Researcher: The target is a C2 domain-containing protein from Bilateria: MGDICFSLRYVPTTGKLTVNILEAKNLKKMDVGGLSDPYVKLSLMLGGKRIKKKKTTIKKCTLNPYYNESFAFEIPFEHIQKVTLIVTVVDYDRIGTSEAIGRVVLGCSAQGAGLRHWSDMLANPRRPIAQWHTLQEMPEKG

The starting nanobody is: QVQLVESGGGLVQAGGSLRLSCAASGSLASFNFMGWYRQAPGKQRELVAAIILLVATDYADSVKGRFTLSRDNAKNTVYLQMNSLKPEDTAVYYCNVQNSPDYWGQGTQVTVSS

The two are predicted to dock like this:
Amino acid sequence: MGDICFSLRYVPTTGKLTVNILEAKNLKKMDVGGLSDPYVKLSLMLGGKRIKKKKTTIKKCTLNPYYNESFAFEIPFEHIQKVTLIVTVVDYDRIGTSEAIGRVVLGCSAQGAGLRHWSDMLANPRRPIAQWHTLQEMPEKG
Amino acid sequence: QVQLVESGGGLVQAGGSLRLSCAASGSLASFNFMGWYRQAPGKQRELVAAIILLVATDYADSVKGRFTLSRDNAKNTVYLQMNSLKPEDTAVYYCNVQNSPDYWGQGTQVTVSS
């Protein structure tokens, strides 16, 4: 599916979460067309509901996009254990339906690398913590 | 069930010191996420000091270098040492422990006279 690198920085006393989407690499080719125009979508979830969404620019014709784009969210300290951040790489399609290539789920309720990265962020207040993630499969439509 | 009791507030002159205590009743096996908040009249509540994952601390820029968190696990108590107090520090101070559910103390008044 590919890999993505981003940093997380949280300042508990202001509630500022900063996500810097650095780059992705080895993105999976989609079967049709053979071209990928990836962008990254950030979805902040609370109580099962998406409360914020942010997107990078679209990088054309690449499986190894470089972004270096930063995004800020306001998450009070009392909510930081309850939110989930979903980082999704999407292949943009101007005419048809854009398709997700894969995602990373972060938060205190996440598993594996997503939990570790979130925990490292929390244990290092005010410091950006960068990590590579392997993209995971999207859940199927129910 | 956990109950939090704050103490140590009061009236102090600017430049003085106070130590706030937050004592927990019951078994508080983990102070993984706890904080001291303050609320002055007409202002929103703000987090001034936090303990994160038992090891990390963070302070609001307005109190950094003047306020120090500590804890005594044997007494189930967390302290906020407040030095070089300013009139701007006047507020009701609350301790909070994030759990399921979250626990809040009743608040203790700190008044700093000029």

Modeller: All structures here, and all gains or losses in binding, come from computation rather than measurement.

Researcher: Numbering each chain sequentially, what does L53->V do? This CDR2 leucine rests against the target's L122 and A123.

Modeller: The variant is predicted to bind much more weakly, with no reliable placement on the target. Valine is shorter and branches next to the backbone, so it may fail to reach that helical patch.

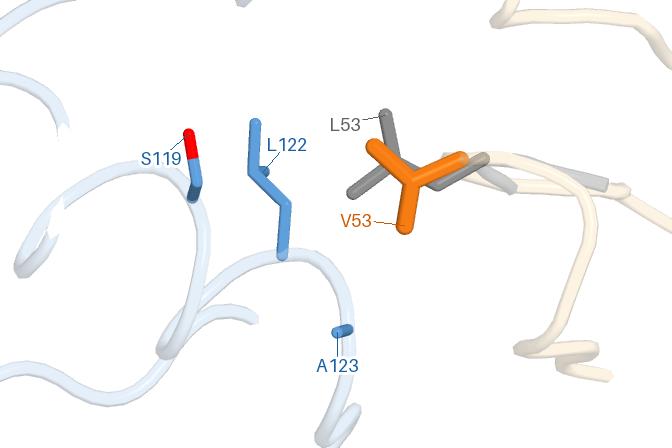
L53->V near the target's S119, L122 and A123, with the old side chain gray, the new one orange and target residues blue. Throughout, dashed lines are the polar contacts of just the one model drawn; the text counts only contacts that most of the models share.

Researcher: And L54->Q, next door, where the leucine has no stable contact?

Modeller: Predicted binding is about unchanged, so the baseline stays. Glutamine finds no steady partner either, and contacts elsewhere merely shuffle. The position seems to tolerate a polar side chain.

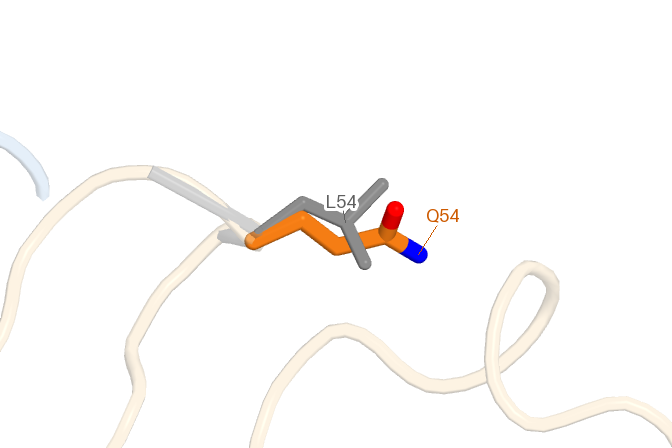
L54->Q, with no target residue close enough to draw.

Researcher: Take I51->L + L53->G + Y59->I + D102->S. I51 grazes the target's F77 and L53 meets its L122 and A123. Y59's backbone hydrogen-bonds to target R126, and D102, in CDR3, forms a salt bridge with target K82.

Modeller: Much weaker binding is predicted, and the complex has no dependable arrangement. Glycine removes a hydrophobic side chain and serine removes a charge, but the blame can't be assigned to any one mutation.

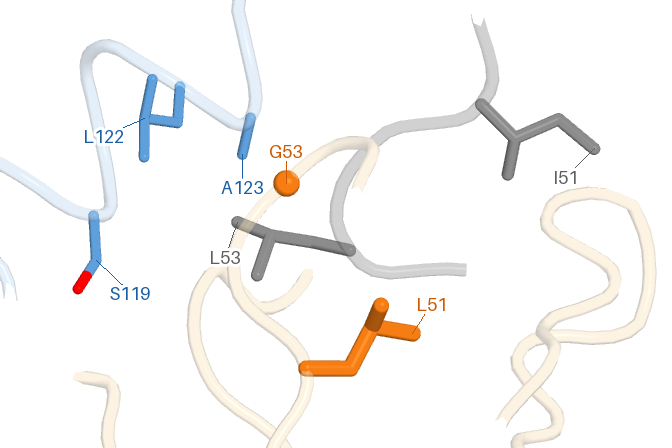
L53->G and I51->L, with the target's S119, L122 and A123.

Researcher: What about I52->D? This CDR2 isoleucine sits among the target's P12, F77, L122 and P125.

Modeller: It is predicted to bind far more weakly, without a credible pose. Those neighbors are all nonpolar, so a carboxylate would probably give up its water and find no partner in return.

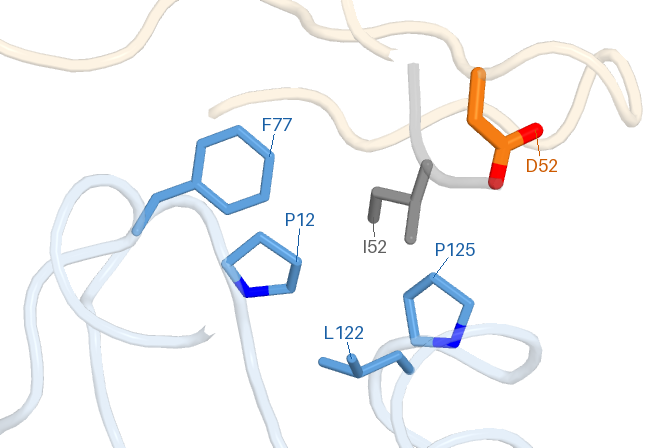
I52->D overlaid on the baseline's pose, with the target's P12, F77, L122 and P125.

Researcher: Next is S30->G + M34->F + I52->V + L54->Q. In CDR1, S30 has no steady contact and M34 only brushes the target's F77. I52 occupies that nonpolar patch, and L54 has no regular partner.

Modeller: This combination is predicted to bind more tightly and becomes the baseline. G30 and Q54 make no lasting contact, and F34 still only brushes F77. V52 keeps F77 and L122 but loses the prolines, while the binder's F33 gains target I80. The contacts don't reveal which mutation helps, though L54->Q alone was neutral.

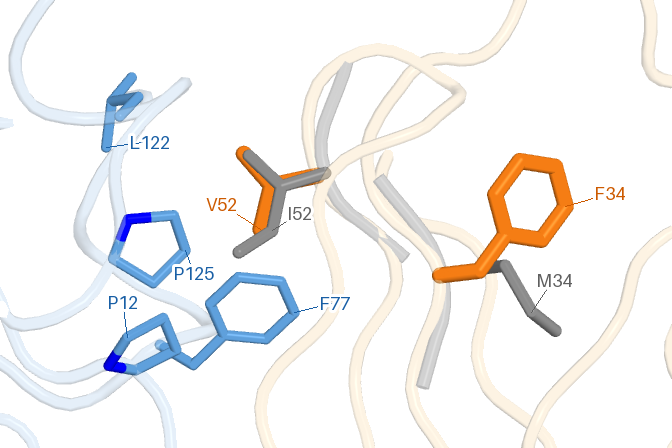
I52->V and M34->F, with the target's P12, F77, L122 and P125.

Researcher: How does Y59->D fare, given that this CDR2 tyrosine bonds to the target's R126 through its backbone?

Modeller: The prediction is that it binds more weakly. The backbone bond survives, but the binder's L47 loses contact with target P12. Perhaps the ring helps support this part of the nanobody.

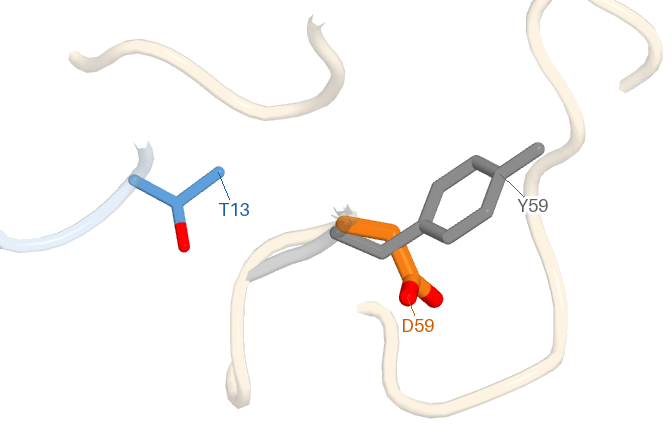
Y59->D, with the target's T13.

Researcher: Consider F33->L in CDR1. The phenylalanine lies against the target's F77, I80, Q81 and L122.

Modeller: It is expected to bind much more weakly. Leucine retains F77 and Q81 but loses I80 and L122. The broad ring apparently spans the two target helices in a way leucine can't.

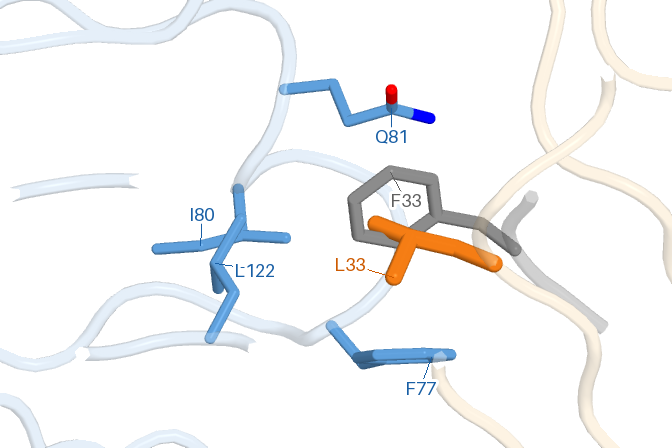
F33->L, with the target's F77, I80, Q81 and L122.

Researcher: And if F33->Q replaces that same ring?

Modeller: Predicted binding is weaker than the baseline's, though the drop is smaller than with leucine. Glutamine also keeps only F77 and Q81, again suggesting that the ring's reach matters. The contacts don't explain why leucine does worse.

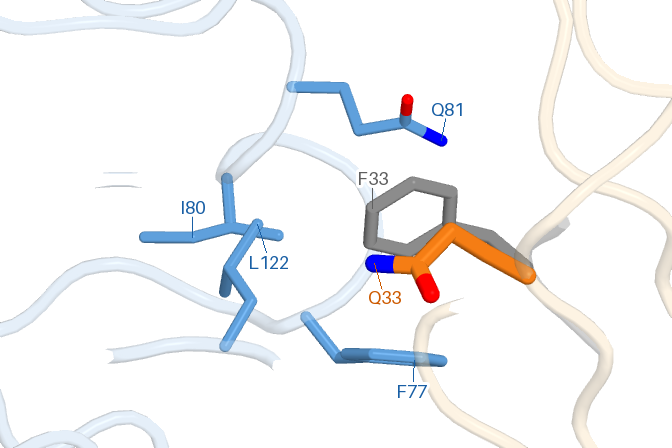
F33->Q, with the target's F77, I80, Q81 and L122.

Researcher: In CDR3, Q98 touches the target's F77 and E78, and hydrogen-bonds to Q81 and the F77 backbone. What happens with Q98->K?

Modeller: The variant is predicted to bind far more weakly and has no trustworthy pose. Glutamine's amide can both donate and accept hydrogen bonds, whereas lysine only donates and is longer. A possible attraction to E78 seems not to compensate.

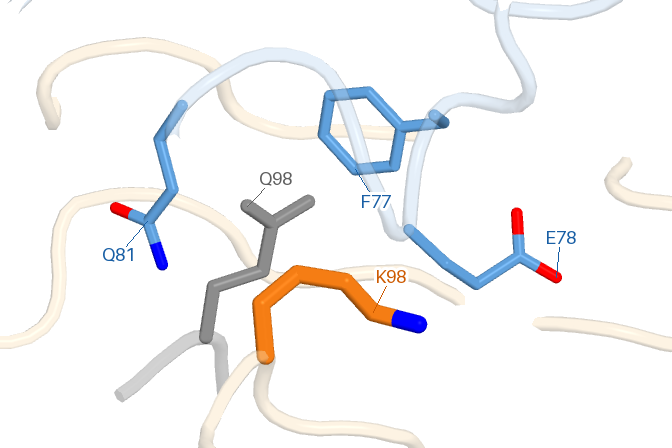
Q98->K, with the target's F77, E78 and Q81.

Researcher: Now F34->V + V52->L + T57->I + D102->S. On the target, F34 grazes F77, V52 contacts F77 and L122, T57 skims P125, and D102 at this point only brushes E78 and K82.

Modeller: Together they are predicted to bind more weakly. L52 adds the target's Y10 and P12, and V34 still grazes F77, but I57 and S102 have no steady contact. The binder's D58 also loses its packing on target T13 and its bond to that backbone. This variant can't separate the mutations' individual effects.

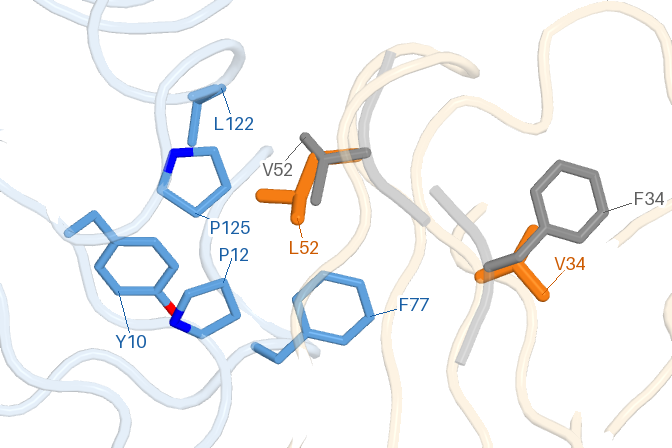
V52->L and F34->V, with the target's Y10, P12, F77, L122 and P125.

Researcher: What of N99->P, at a CDR3 position that only just reaches the target's K82?

Modeller: Weaker binding is the prediction. Proline grazes target Q81 instead, and the binder's Q98 stops packing against F77. Proline's constrained backbone may nudge that neighbor out of position.

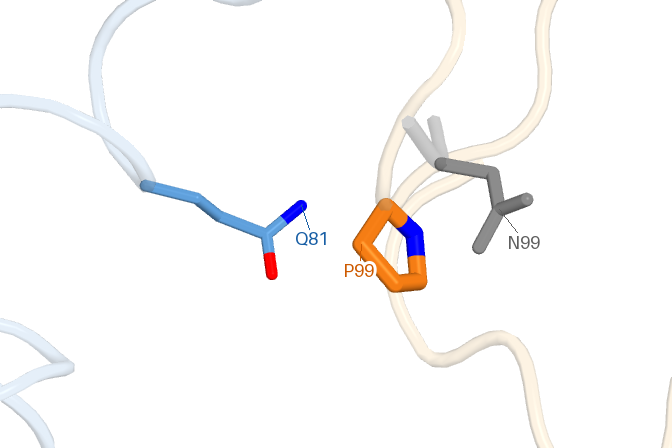
N99->P, with the target's Q81.

Researcher: Try L53->R. In this baseline, the leucine covers the target's S119, L122 and A123.

Modeller: With arginine, the nanobody is predicted to bind more weakly. Only the A123 contact remains. A long, charged side chain seems a poor match for this uncharged patch.

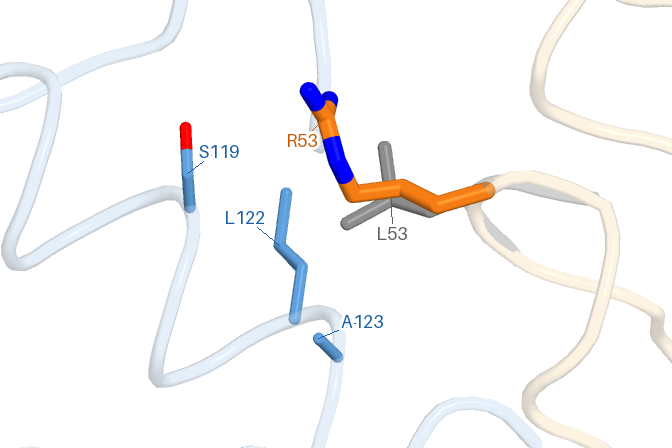
L53->R, with the target's S119, L122 and A123.

Researcher: How about F33->G + A50->G + L53->F + N99->D? On the target, F33 spans F77, I80, Q81 and L122, and A50, in CDR2, touches F77. L53 covers S119, L122 and A123, while N99 skims K82.

Modeller: This one is expected to bind more weakly. G33 merely grazes Q81 and G50 merely grazes F77. F53 keeps S119 and L122 but loses A123, and D99 still only skims K82. Lost packing around F77 is a plausible cause, although no mutation is isolated here.

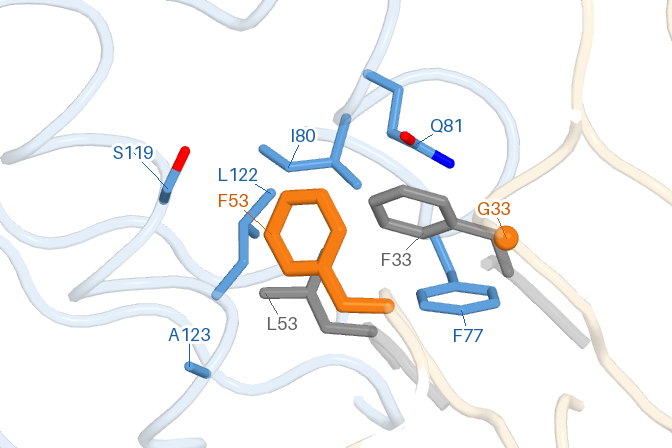
L53->F and F33->G, with the target's F77, I80, Q81, S119, L122 and A123.

Researcher: What does L53->I do against the target's S119, L122 and A123?

Modeller: It is predicted to bind more weakly. Isoleucine holds only L122, and the binder's V52 picking up target P12 doesn't rescue it. Isoleucine is leucine's size but branches early like valine, so shape probably matters as well as hydrophobicity.

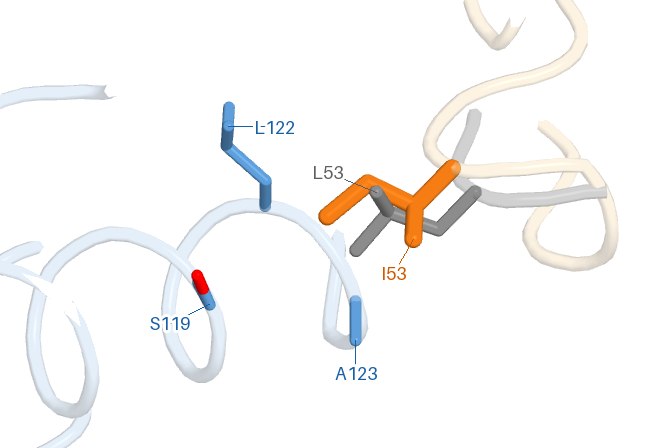
L53->I, with the target's S119, L122 and A123.

Researcher: And V55->D, where the CDR2 valine has no stable target contact?

Modeller: The variant is predicted to bind more tightly, making it the new baseline. Aspartate has no steady contact either, so the interface doesn't explain the gain. It might suit the loop's conformation or a solvent-facing position better.

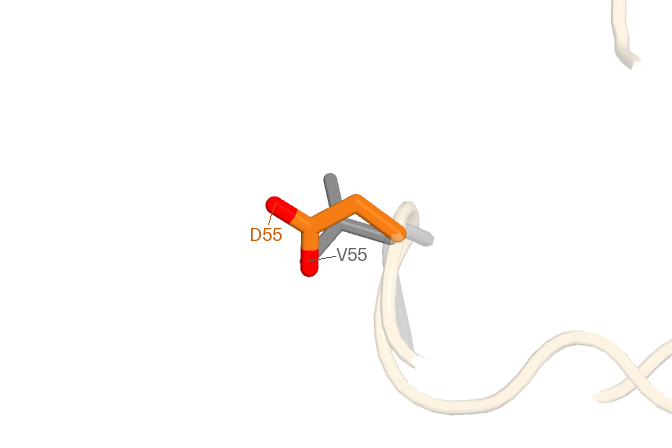
V55->D, with no target residue close enough to draw.

Researcher: What about V52->L alone? The valine contacts the target's F77 and L122.

Modeller: Tighter binding is predicted, and this becomes the baseline. Leucine keeps those contacts and adds P12 and P125, probably filling the nonpolar patch more fully. The binder's L53, Q54 and A60 gain target S119, A123 and T13 respectively, although D58 loses some of its hold on T13. The earlier combination containing V52->L therefore probably suffered from its other mutations, though it also lacked D55.

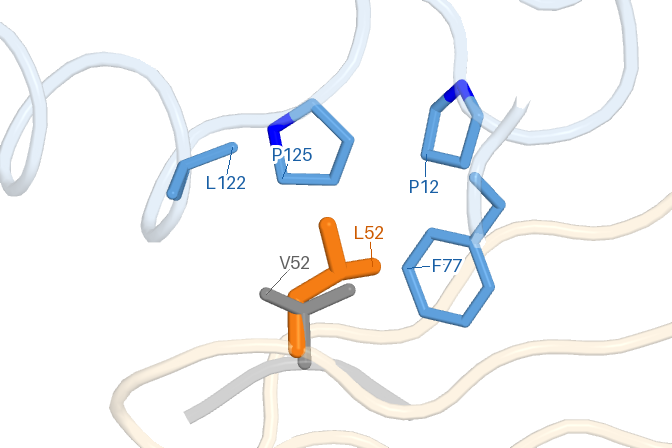
V52->L, with the target's P12, F77, L122 and P125.

Researcher: Take F33->N + A50->L + L52->Y + Y59->L. On the target, F33 meets F77, Q81 and L122, and A50 touches F77. L52 sits among P12, F77, L122 and P125, and Y59's backbone bonds to R126.

Modeller: It is predicted to bind much more weakly, with no convincing pose. Losing the ring at 33 while crowding F77 from 50 and 52 could be responsible, but these effects can't be separated.

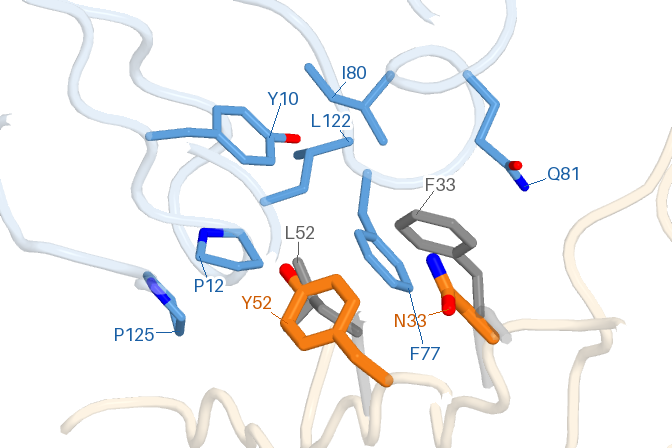
L52->Y and F33->N overlaid on the baseline's pose, with the target's Y10, P12, F77, I80, Q81, L122 and P125.

Researcher: Which design comes out best overall?

Modeller: The one carrying S30->G + M34->F + I52->L + L54->Q + V55->D relative to the start. It is predicted to bind much more tightly than the starting nanobody, with a confidently modelled interface.

Its sequence is: QVQLVESGGGLVQAGGSLRLSCAASGSLAGFNFFGWYRQAPGKQRELVAAILLQDATDYADSVKGRFTLSRDNAKNTVYLQMNSLKPEDTAVYYCNVQNSPDYWGQGTQVTVSS

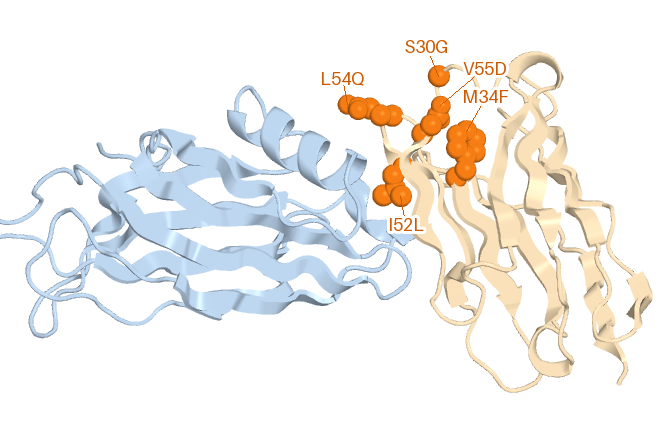
The final complex, with the target pale blue, the binder pale orange and side chains that differ from the start as orange spheres.

Researcher: So what does this target want from a binder?

Modeller: The predictions favor well-fitted hydrophobic side chains around the target's F77 and L122. On the binder, that means phenylalanine at 33, leucine at 52 reaching the target's P12 and P125, and leucine at 53 along its S119, L122 and A123. The binder's L47 and A50 also cover F77, though neither was changed alone.

Polar contacts surround that core. The predictions favor glutamine at binder position 98, bonding to the target's Q81 and F77 backbone, and tyrosine over aspartate at 59. In the final model, the binder's Y37 hydrogen-bonds to target E78, its D58 and D61 pair with R126, and its D102 pairs with K82, but their separate contributions are untested. At the binder's periphery, glutamine is tolerated at 54 and aspartate is favored at 55.

The predictions argue against aspartate at 52, arginine or early-branching side chains at 53, giving up the ring at 33, lysine at 98 and proline at 99.